The binder covers a strongly basic surface on a putative ATP-dependent zinc protease domain-containing protein from Actinomycetes. An arginine-rich helix lies there alongside strands and loops that offer more positive charges and a few aromatic rings, with the target's C-terminal tail nearby.

The target's sequence is: MPTPHSSSPSAVAGWREWVRLPGLGVGPVKAKLDTGARTSALHAFDLEEFERDGAPWVRFSVHPWQRSAEDAVLVESPVHDRRTVRSSTGHAQERIVVLTEIELLGQTVSTEVTLTRRDEMGFRMLVGREALRQGFLVDSGRSYLGGRPPRKVRRKNRGRAEAAVDGPA

The starting design, a 67-residue minibinder and the first running best, is: PLNFKGVTEDDDPMDIVEDYYDFQGLLKKLKKWMKKNGFKKYLDPTVVVTIAQAQEIAREFDAYLAQ

Predicted complex (target, then binder):
């Protein structure tokens, strides 16, 4: 039996974690856990809608590394929903929603993920409240409580280690 | 001297410090020095290290190397 209030002990995540999206063949990807967002978001490149057997589908690339286009993954997924969101400037914008799994802290949850064309997030992925409420608390003072990939993967994600080393004369 | 031009909060500043000294063959020396000089907690990958803290570690280690 879970806790008496149907609230199991939640897994504690840091404010950022390395996640996988196994239904899309994507991962590891560094993600921000964003309690300010209802729905998770994934940065999609070259997004193109099409039809397959009379149903709406979307094709896009995921760039797993934040500062490199290497190892891009081409994804095709059914369109789960189209959702109108308002930007901070008040403009209504339609975003494609896919349904997929997020693997976080060794646990897998199914959730809606919106596709965004912009990298304004600073991360390839944001994990929102609808995913987080399925069993996660967020510790804003910690990172990577689910572990990290090897150093060379983290270096690839960062892209330009030598760009960070020059000092002002 | 290491600088953090173009580094954002999302770039894991301690990884940048570690890579910088790793390329010089000094990563092991850096980690040993950090353990002995009050920076041990920043070797824990779950601890959030700010850019300012990473800058301080790099400055202090450079000063140590220059002795």
């Amino acid at each position: 039996m879970p806790t008496p209030h149907s609230s199991s002990p939640s897994a504690v995540a840091g404010w950022r974690e390395w996640v996988r999206l196994p239904g899309l063949g994507v991962g590891p990807v560094k993600a921000k856990l964003d309690t300010g967002a209802r729905t998770s978001a994934l940065h999609a490149f070259d997004l193109e809608e099409f039809e397959r057997d009379g149903a709406p589908w979307v094709r896009f690339s995921v760039h797993p590394w934040q500062r490199s286009a290497e190892d891009a993954v081409l994804v095709e997924s059914p369109v789960h929903d189209r959702r109108t969101v308002r930007s901070s400037t008040g403009h209504a914008q339609e975003r494609i929603v896919v349904l997929t799994e997020i693997e976080l802290l060794g646990q897998t949850v199914s959730t809606e993920v919106t596709l965004t064309r912009r990298d304004e997030m600073g991360f390839r992925m944001l994990v929102g409240r609808e995913a987080l409420r399925q069993g996660f608390l967020v510790d804003s003072g910690r990172s990577y409580l689910g572990g990290r990939p090897p150093r060379k993967v983290r270096r690839k994600n960062r892209g330009r280690a030598e760009a960070a080393v020059d000092g002002p004369a | 001297p290491l600088n953090f031009k173009g580094v954002t909060e999302d770039d894991d500043p301690m990884d940048i410090v570690e890579d910088y000294y790793d390329f010089q063959g000094l990563l092991k020396k850096l980690k040993k020095w950090m353990k002995k000089n009050g920076f041990k907690k920043y070797l824990d990958p779950t601890v959030v290290v700010t850019i300012a803290q990473a800058q301080e570690i790099a400055r202090e280690f450079d000063a140590y190397l220059a002795q």

Every structure and binding effect described here is a computed prediction, however believable, and none has been measured. Edits are always in the binder, and residues of the target are marked as such.

What follows from L2→I + P13→Y, in the binder's opening loop and first helix? Predicted binding is greatly reduced. L2 rests against target V165, while P13 has no lasting partner, and the mutant cannot be placed reliably on the target. Isoleucine branches closer to the backbone than leucine, and tyrosine removes proline's constraint on the chain, so either edit could disturb the local shape.

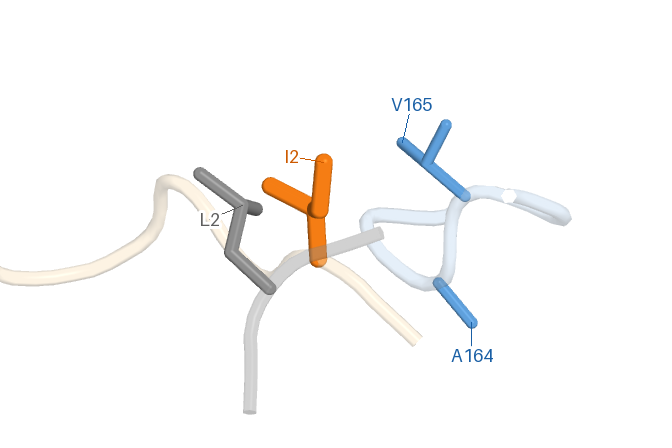
L2→I near target A164 and V165, with the old side chain gray, the new one orange and the target's residues blue. Only one of the repeated predictions is pictured each time, with dashes for its possible hydrogen bonds; the discussion ignores those that don't recur across predictions.

How does P1→D + D12→N, at the two ends of the opening loop, compare? It sharply reduces predicted binding. P1 only brushes the target's tail, but D12 forms salt bridges with target R16 and K30, and both hydrogen-bonds to and lies against target Y144. No dependable pose emerges. Asparagine keeps aspartate's size without its charge, making the loss of those bridges the likelier cause, though the edits are not separated.

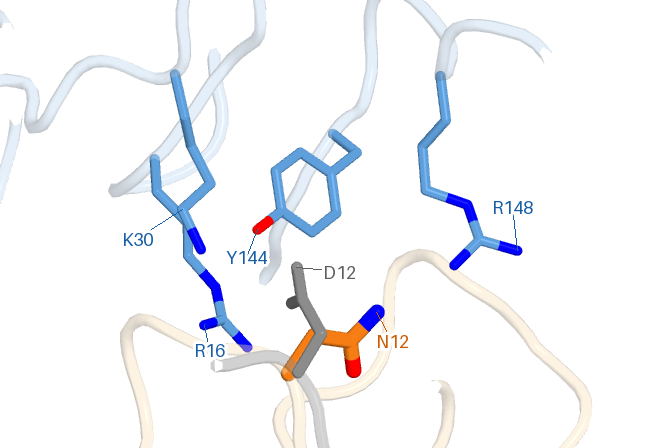
D12→N with target R16, K30, Y144 and R148.

What about E18→D + K31→W, in the first and second helices? Predicted binding is much reduced. E18 forms a salt bridge with target R151, and K31 holds a like charge near that arginine. Removing the lysine might be expected to relieve repulsion, yet the mutant has no trustworthy placement. Tryptophan's bulk, or aspartate's shorter reach and weaker helix preference, may outweigh any relief.

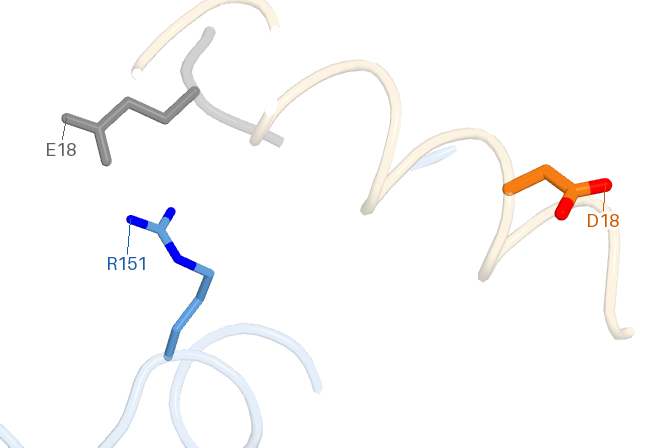
E18→D, overlaid on the running best's pose, beside target R151.

Where does D10→E + E18→M, in the opening loop and first helix, leave the design? Predicted binding is essentially unchanged, and the starting design stays the running best. Like D10, E10 hydrogen-bonds through its backbone to target K30 and sits against target F123. M18 gives up the salt bridge and only grazes target R151. Unless the edits offset each other, that bridge is dispensable, which suggests that losing it would not alone explain the previous mutant.

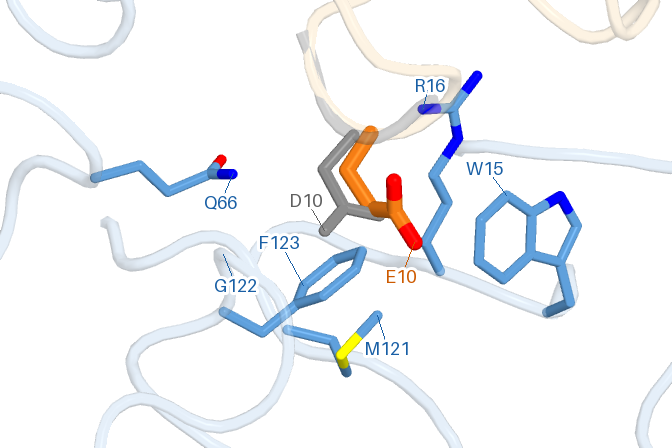
D10→E among target W15, R16, Q66 and F123.

What happens with N3→F + P45→Y, which puts aromatic rings into two separate loops? The result is a large reduction in predicted binding. N3 touches target D166 and hydrogen-bonds to its backbone, and P45 leans on target R148. The mutant's position is uncertain. Phenylalanine cannot make asparagine's side-chain hydrogen bond, and tyrosine may loosen or crowd the loop that proline stiffens.

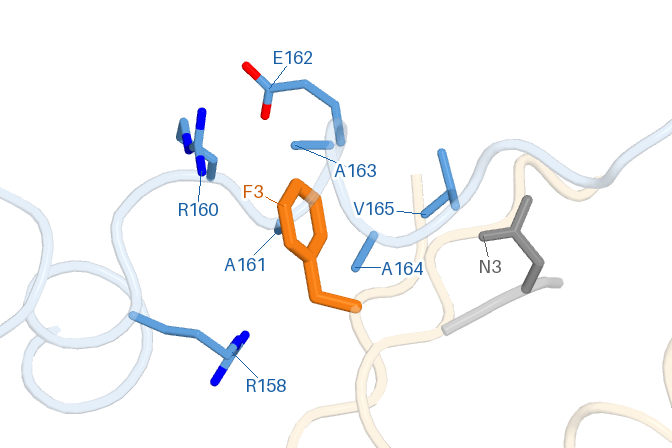
N3→F, superimposed on the running best's pose, near target R158 and residues R160 to V165.

How does the design respond to the loop edits D11→Y + T46→W? Its predicted binding is heavily reduced. D11 pairs with target R67. T46 hydrogen-bonds to target R142, makes a backbone-to-backbone hydrogen bond with target S143 and nestles against target L145. No convincing complex forms in the model. Tyrosine forfeits a salt bridge, and tryptophan may be too large where the two backbones approach so closely.

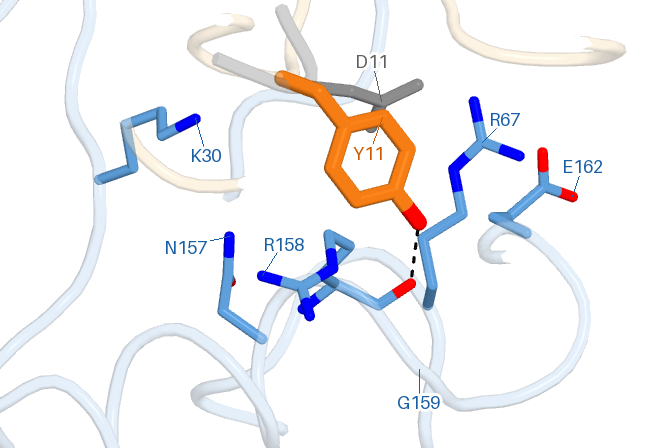
D11→Y with target K30, R67, N157 and R158.

And if the pair is D11→Y + F23→I, with the second edit in the first helix? Predicted binding is again far reduced, with no reliable pose. F23 makes only glancing contact with target R155, so its replacement has little to lose directly. The shared loss of D11's bridge to target R67 is the simplest reading of both mutants, although isoleucine could also alter the binder's own packing.

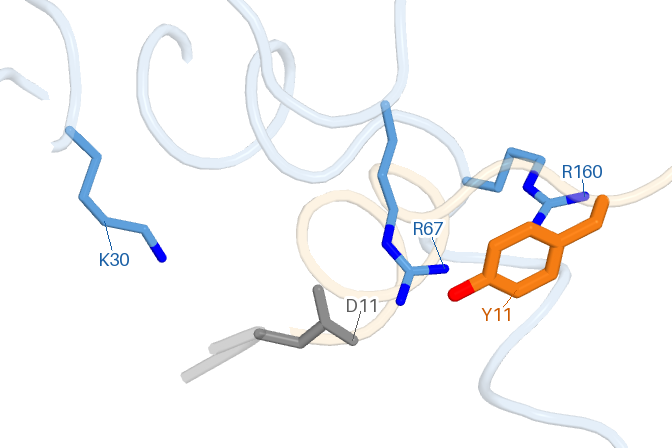
D11→Y, set on the running best's pose, with target K30, R67 and R160.

What comes of two hydrophobic loop edits, D12→M + T46→F? They reduce predicted binding severely. Methionine cannot replace D12's charge pairing with target R16 and K30, and phenylalanine lacks the hydroxyl that T46 can offer target R142. The model finds no secure placement. Either loss could suffice, since added nonpolar surface seldom substitutes for well-placed polar groups.

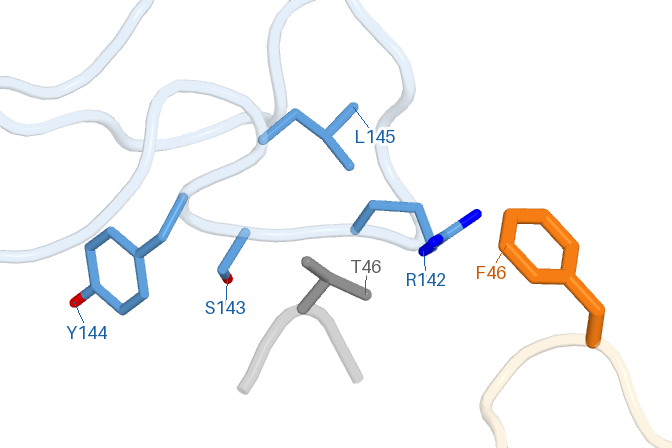
T46→F, overlaid on the running best's pose, against target R142, S143, Y144 and L145.

Within the first helix, what is the effect of D15→Y + Y20→K? Predicted binding is reduced by a wide margin. D15 forms salt bridges with target R148, R154 and R158, while Y20 lies against target V165. The mutant has no well-defined pose. Removing an acid from an arginine cluster and adding a lysine both plausibly weaken the attraction to this positive surface.

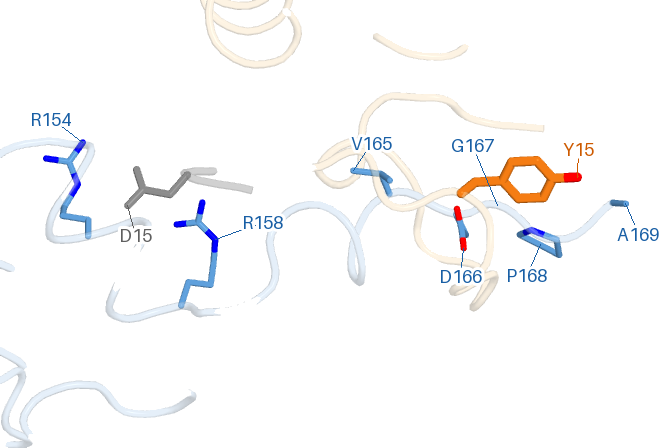
D15→Y, placed on the running best's pose, with target R154, R158 and tail residues V165 to A169.

How does D12→E + D19→W, in the opening loop and first helix, turn out? Predicted binding is strongly reduced, and the pose becomes unreliable. D19 bridges to target R151, R155 and R158, which a neutral tryptophan cannot do. Glutamate preserves D12's charge but extends it farther, perhaps beyond the best spot between target R16 and K30. Their separate contributions are unknown.

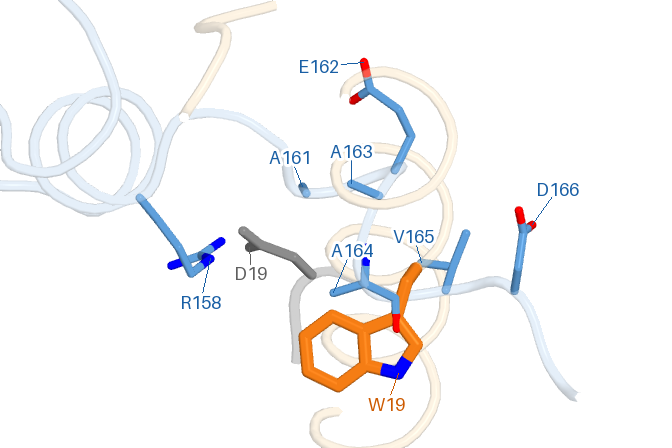
D19→W, superimposed on the running best's pose, near target R158 and residues A161 to D166.

What does K5→Y + I16→E do, again in the opening loop and first helix? It leaves predicted binding greatly reduced. K5 has no consistent target contact, and I16 rests on target R158. Glutamate might seem a natural partner for arginine, but the mutant cannot be docked with confidence. I16 may instead supply a nonpolar surface for the arginine's long side chain, or support the binder's fold; the contacts do not settle it.

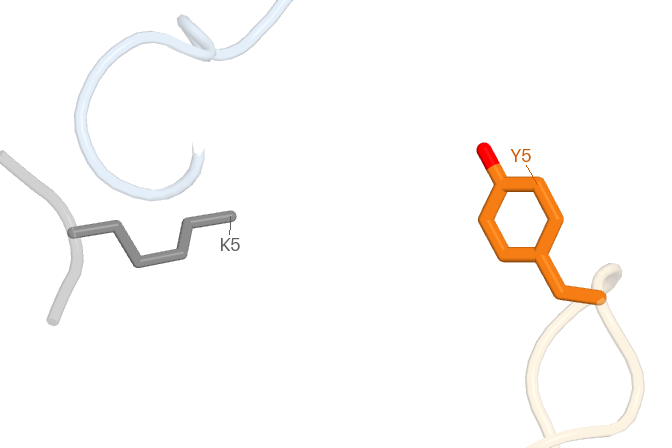
K5→Y, overlaid on the running best's pose, with no target residue close enough to be drawn.

What if the first helix takes E18→F + Y20→V? A steep reduction in predicted binding follows, without a credible pose. The edits remove E18's bridge to target R151 and the ring that Y20 lays on target V165. Since the mutant containing M18 tolerates losing that bridge, suspicion falls on phenylalanine's bulk or on valine, which is smaller than tyrosine and less suited to a helix.

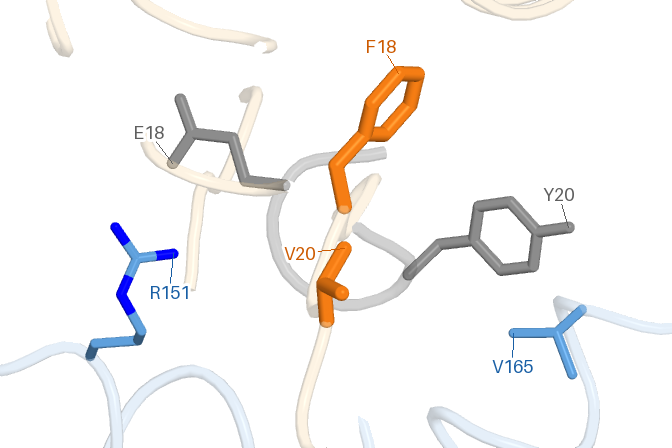
E18→F + Y20→V, set on the running best's pose, with target R151 and V165.

How does the opening loop take D10→R + D12→E? Predicted binding is drastically reduced. D10 lies by target K30 and F123, and D12 bridges to target R16 and K30. The mutant's placement is unresolved. Arginine could be repelled by these basic neighbours, but D12→E also appears in an earlier mutant with a similar outcome, so the charge reversal cannot be singled out.

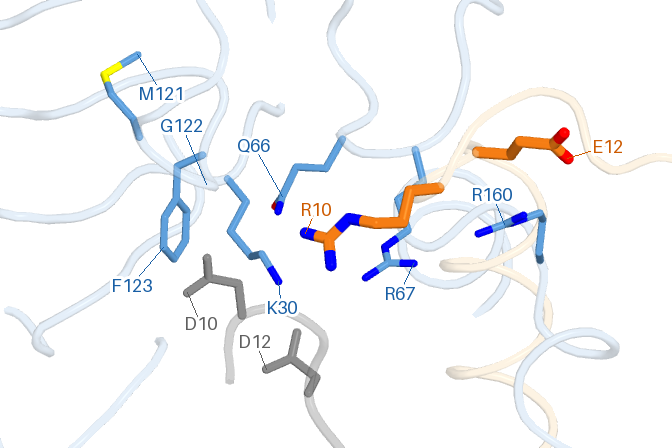
D10→R + D12→E, placed on the running best's pose, near target K30, Q66, R67 and F123.

What is the outcome of G6→A + Y20→P, in the opening loop and first helix? Here predicted binding is very much reduced. G6's backbone hydrogen-bonds to target R67, and Y20 contacts target V165. No firm pose is found. Alanine may disfavor a backbone shape open to glycine, while proline both removes the ring and tends to break a helix.

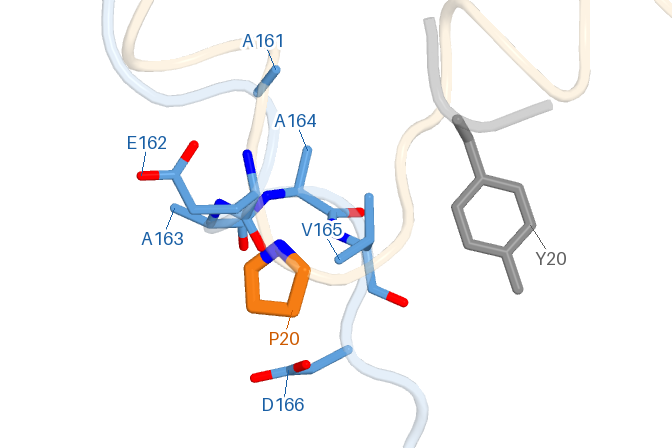
Y20→P, overlaid on the running best's pose, near target residues A161 to D166.

What results from P1→Q + V48→D, at the N-terminus and in the loop that holds T46? Predicted binding is plainly improved, and this mutant becomes the running best. V48 merely rests against target R142, whereas D48 hydrogen-bonds to target W15 and S143 and forms a salt bridge with target R16. Where P1 only skims the tail, Q1 makes a backbone-to-backbone hydrogen bond with target D166, and the binder's N3 gains a hydrogen bond to the backbone of target A164. An acid meeting this polar, basic patch is an appealing explanation, but the edits share the credit.

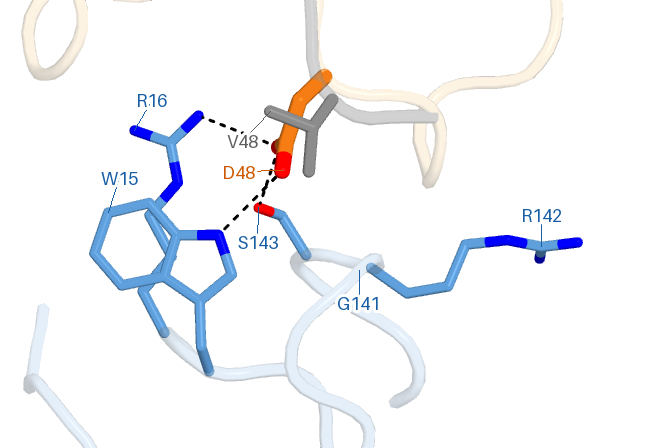
V48→D among target W15, R16, R142 and S143.

With Q1 and D48 carried forward, what does P45→I + T46→S do to that same loop? Against the new running best, predicted binding is sharply reduced. P45 and T46 contact target R148 and the target stretch from R142 to L145, and the mutant has no assured pose. Serine keeps the hydroxyl but drops threonine's methyl group, and isoleucine lacks proline's ring. Loop shape and snug packing may therefore matter as well as hydrogen bonding.

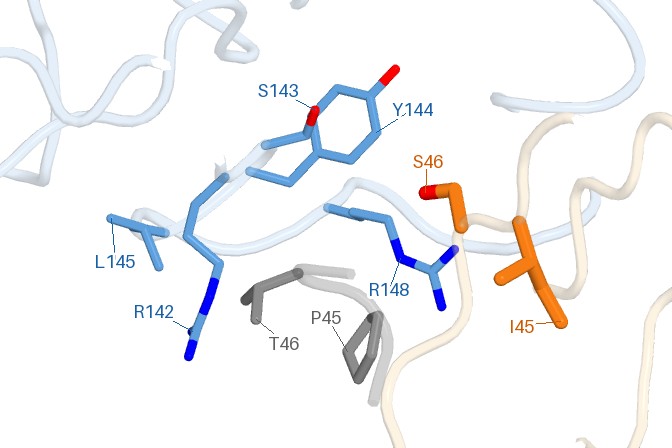
P45→I + T46→S, superimposed on the running best's pose, with target R142 to L145 and R148.

How does the running best fare with D10→Y + F23→E, in the opening loop and first helix? The pair clearly improves predicted binding and is kept. Y10 retains the backbone hydrogen bonds that D10 now makes to target R16 and K30, as well as the contact with target F123. It also presses against target K30 and Q66 and hydrogen-bonds to target N157. F23 lies on target R155 in the running best, but E23 has no persistent partner. The binder's E18 gains packing on target R151, while Q1 and N3 lose their hydrogen bonds to the target's tail. Tyrosine's broad ring and hydroxyl probably fill the site better, though E23 could help through overall charge.

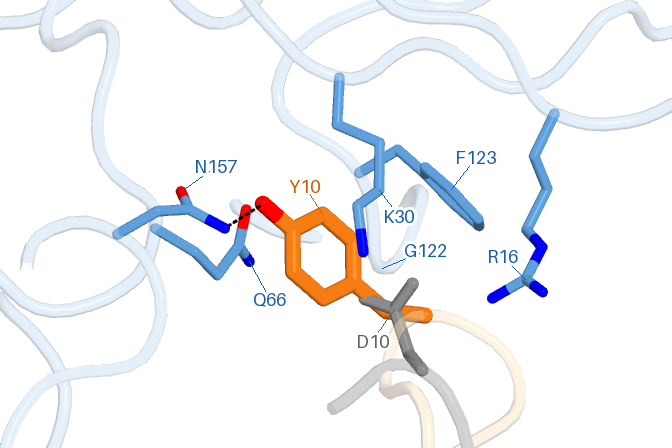
D10→Y among target R16, K30, Q66, F123 and N157.

The best design overall carries P1→Q + D10→Y + F23→E + V48→D. Its modelled interface is confident, and its predicted binding is greatly improved over the start.

Its sequence is: QLNFKGVTEYDDPMDIVEDYYDEQGLLKKLKKWMKKNGFKKYLDPTVDVTIAQAQEIAREFDAYLAQ

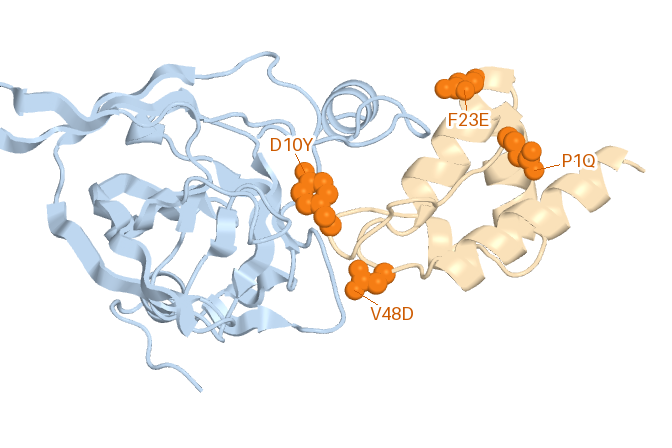
The whole final complex, with the target pale blue, the binder pale orange and side chains that differ from the start as orange spheres.

The predictions favor a binder that meets this target's positive charges with precisely placed acids. In the opening loop, E9 pairs with target K32, D11 with target R67, and D12 with target R16 and K30. Along the first helix, D15 serves target R148 and R154, D19 serves target R151, R155 and R158, and D22 also reaches target R155. E18's bridge to target R151 looks more negotiable. Among these acids, the models favor a ring with a hydroxyl at binder position 10 and a nonpolar side chain at 16. The other contact loop appears to suit a rigid proline at 45, a compact threonine at 46 and an aspartate at 48, facing target W15, R16 and S143.

The predictions argue against neutralizing binder positions 11, 12, 15 or 19, lengthening D12, disturbing P45 and T46, or adding positive charge near the interface. Every replacement of Y20 also accompanies reduced predicted binding, whereas hydrogen bonds to the target's tail seem expendable. Because all edits come in pairs, these preferences remain inferences about individual positions.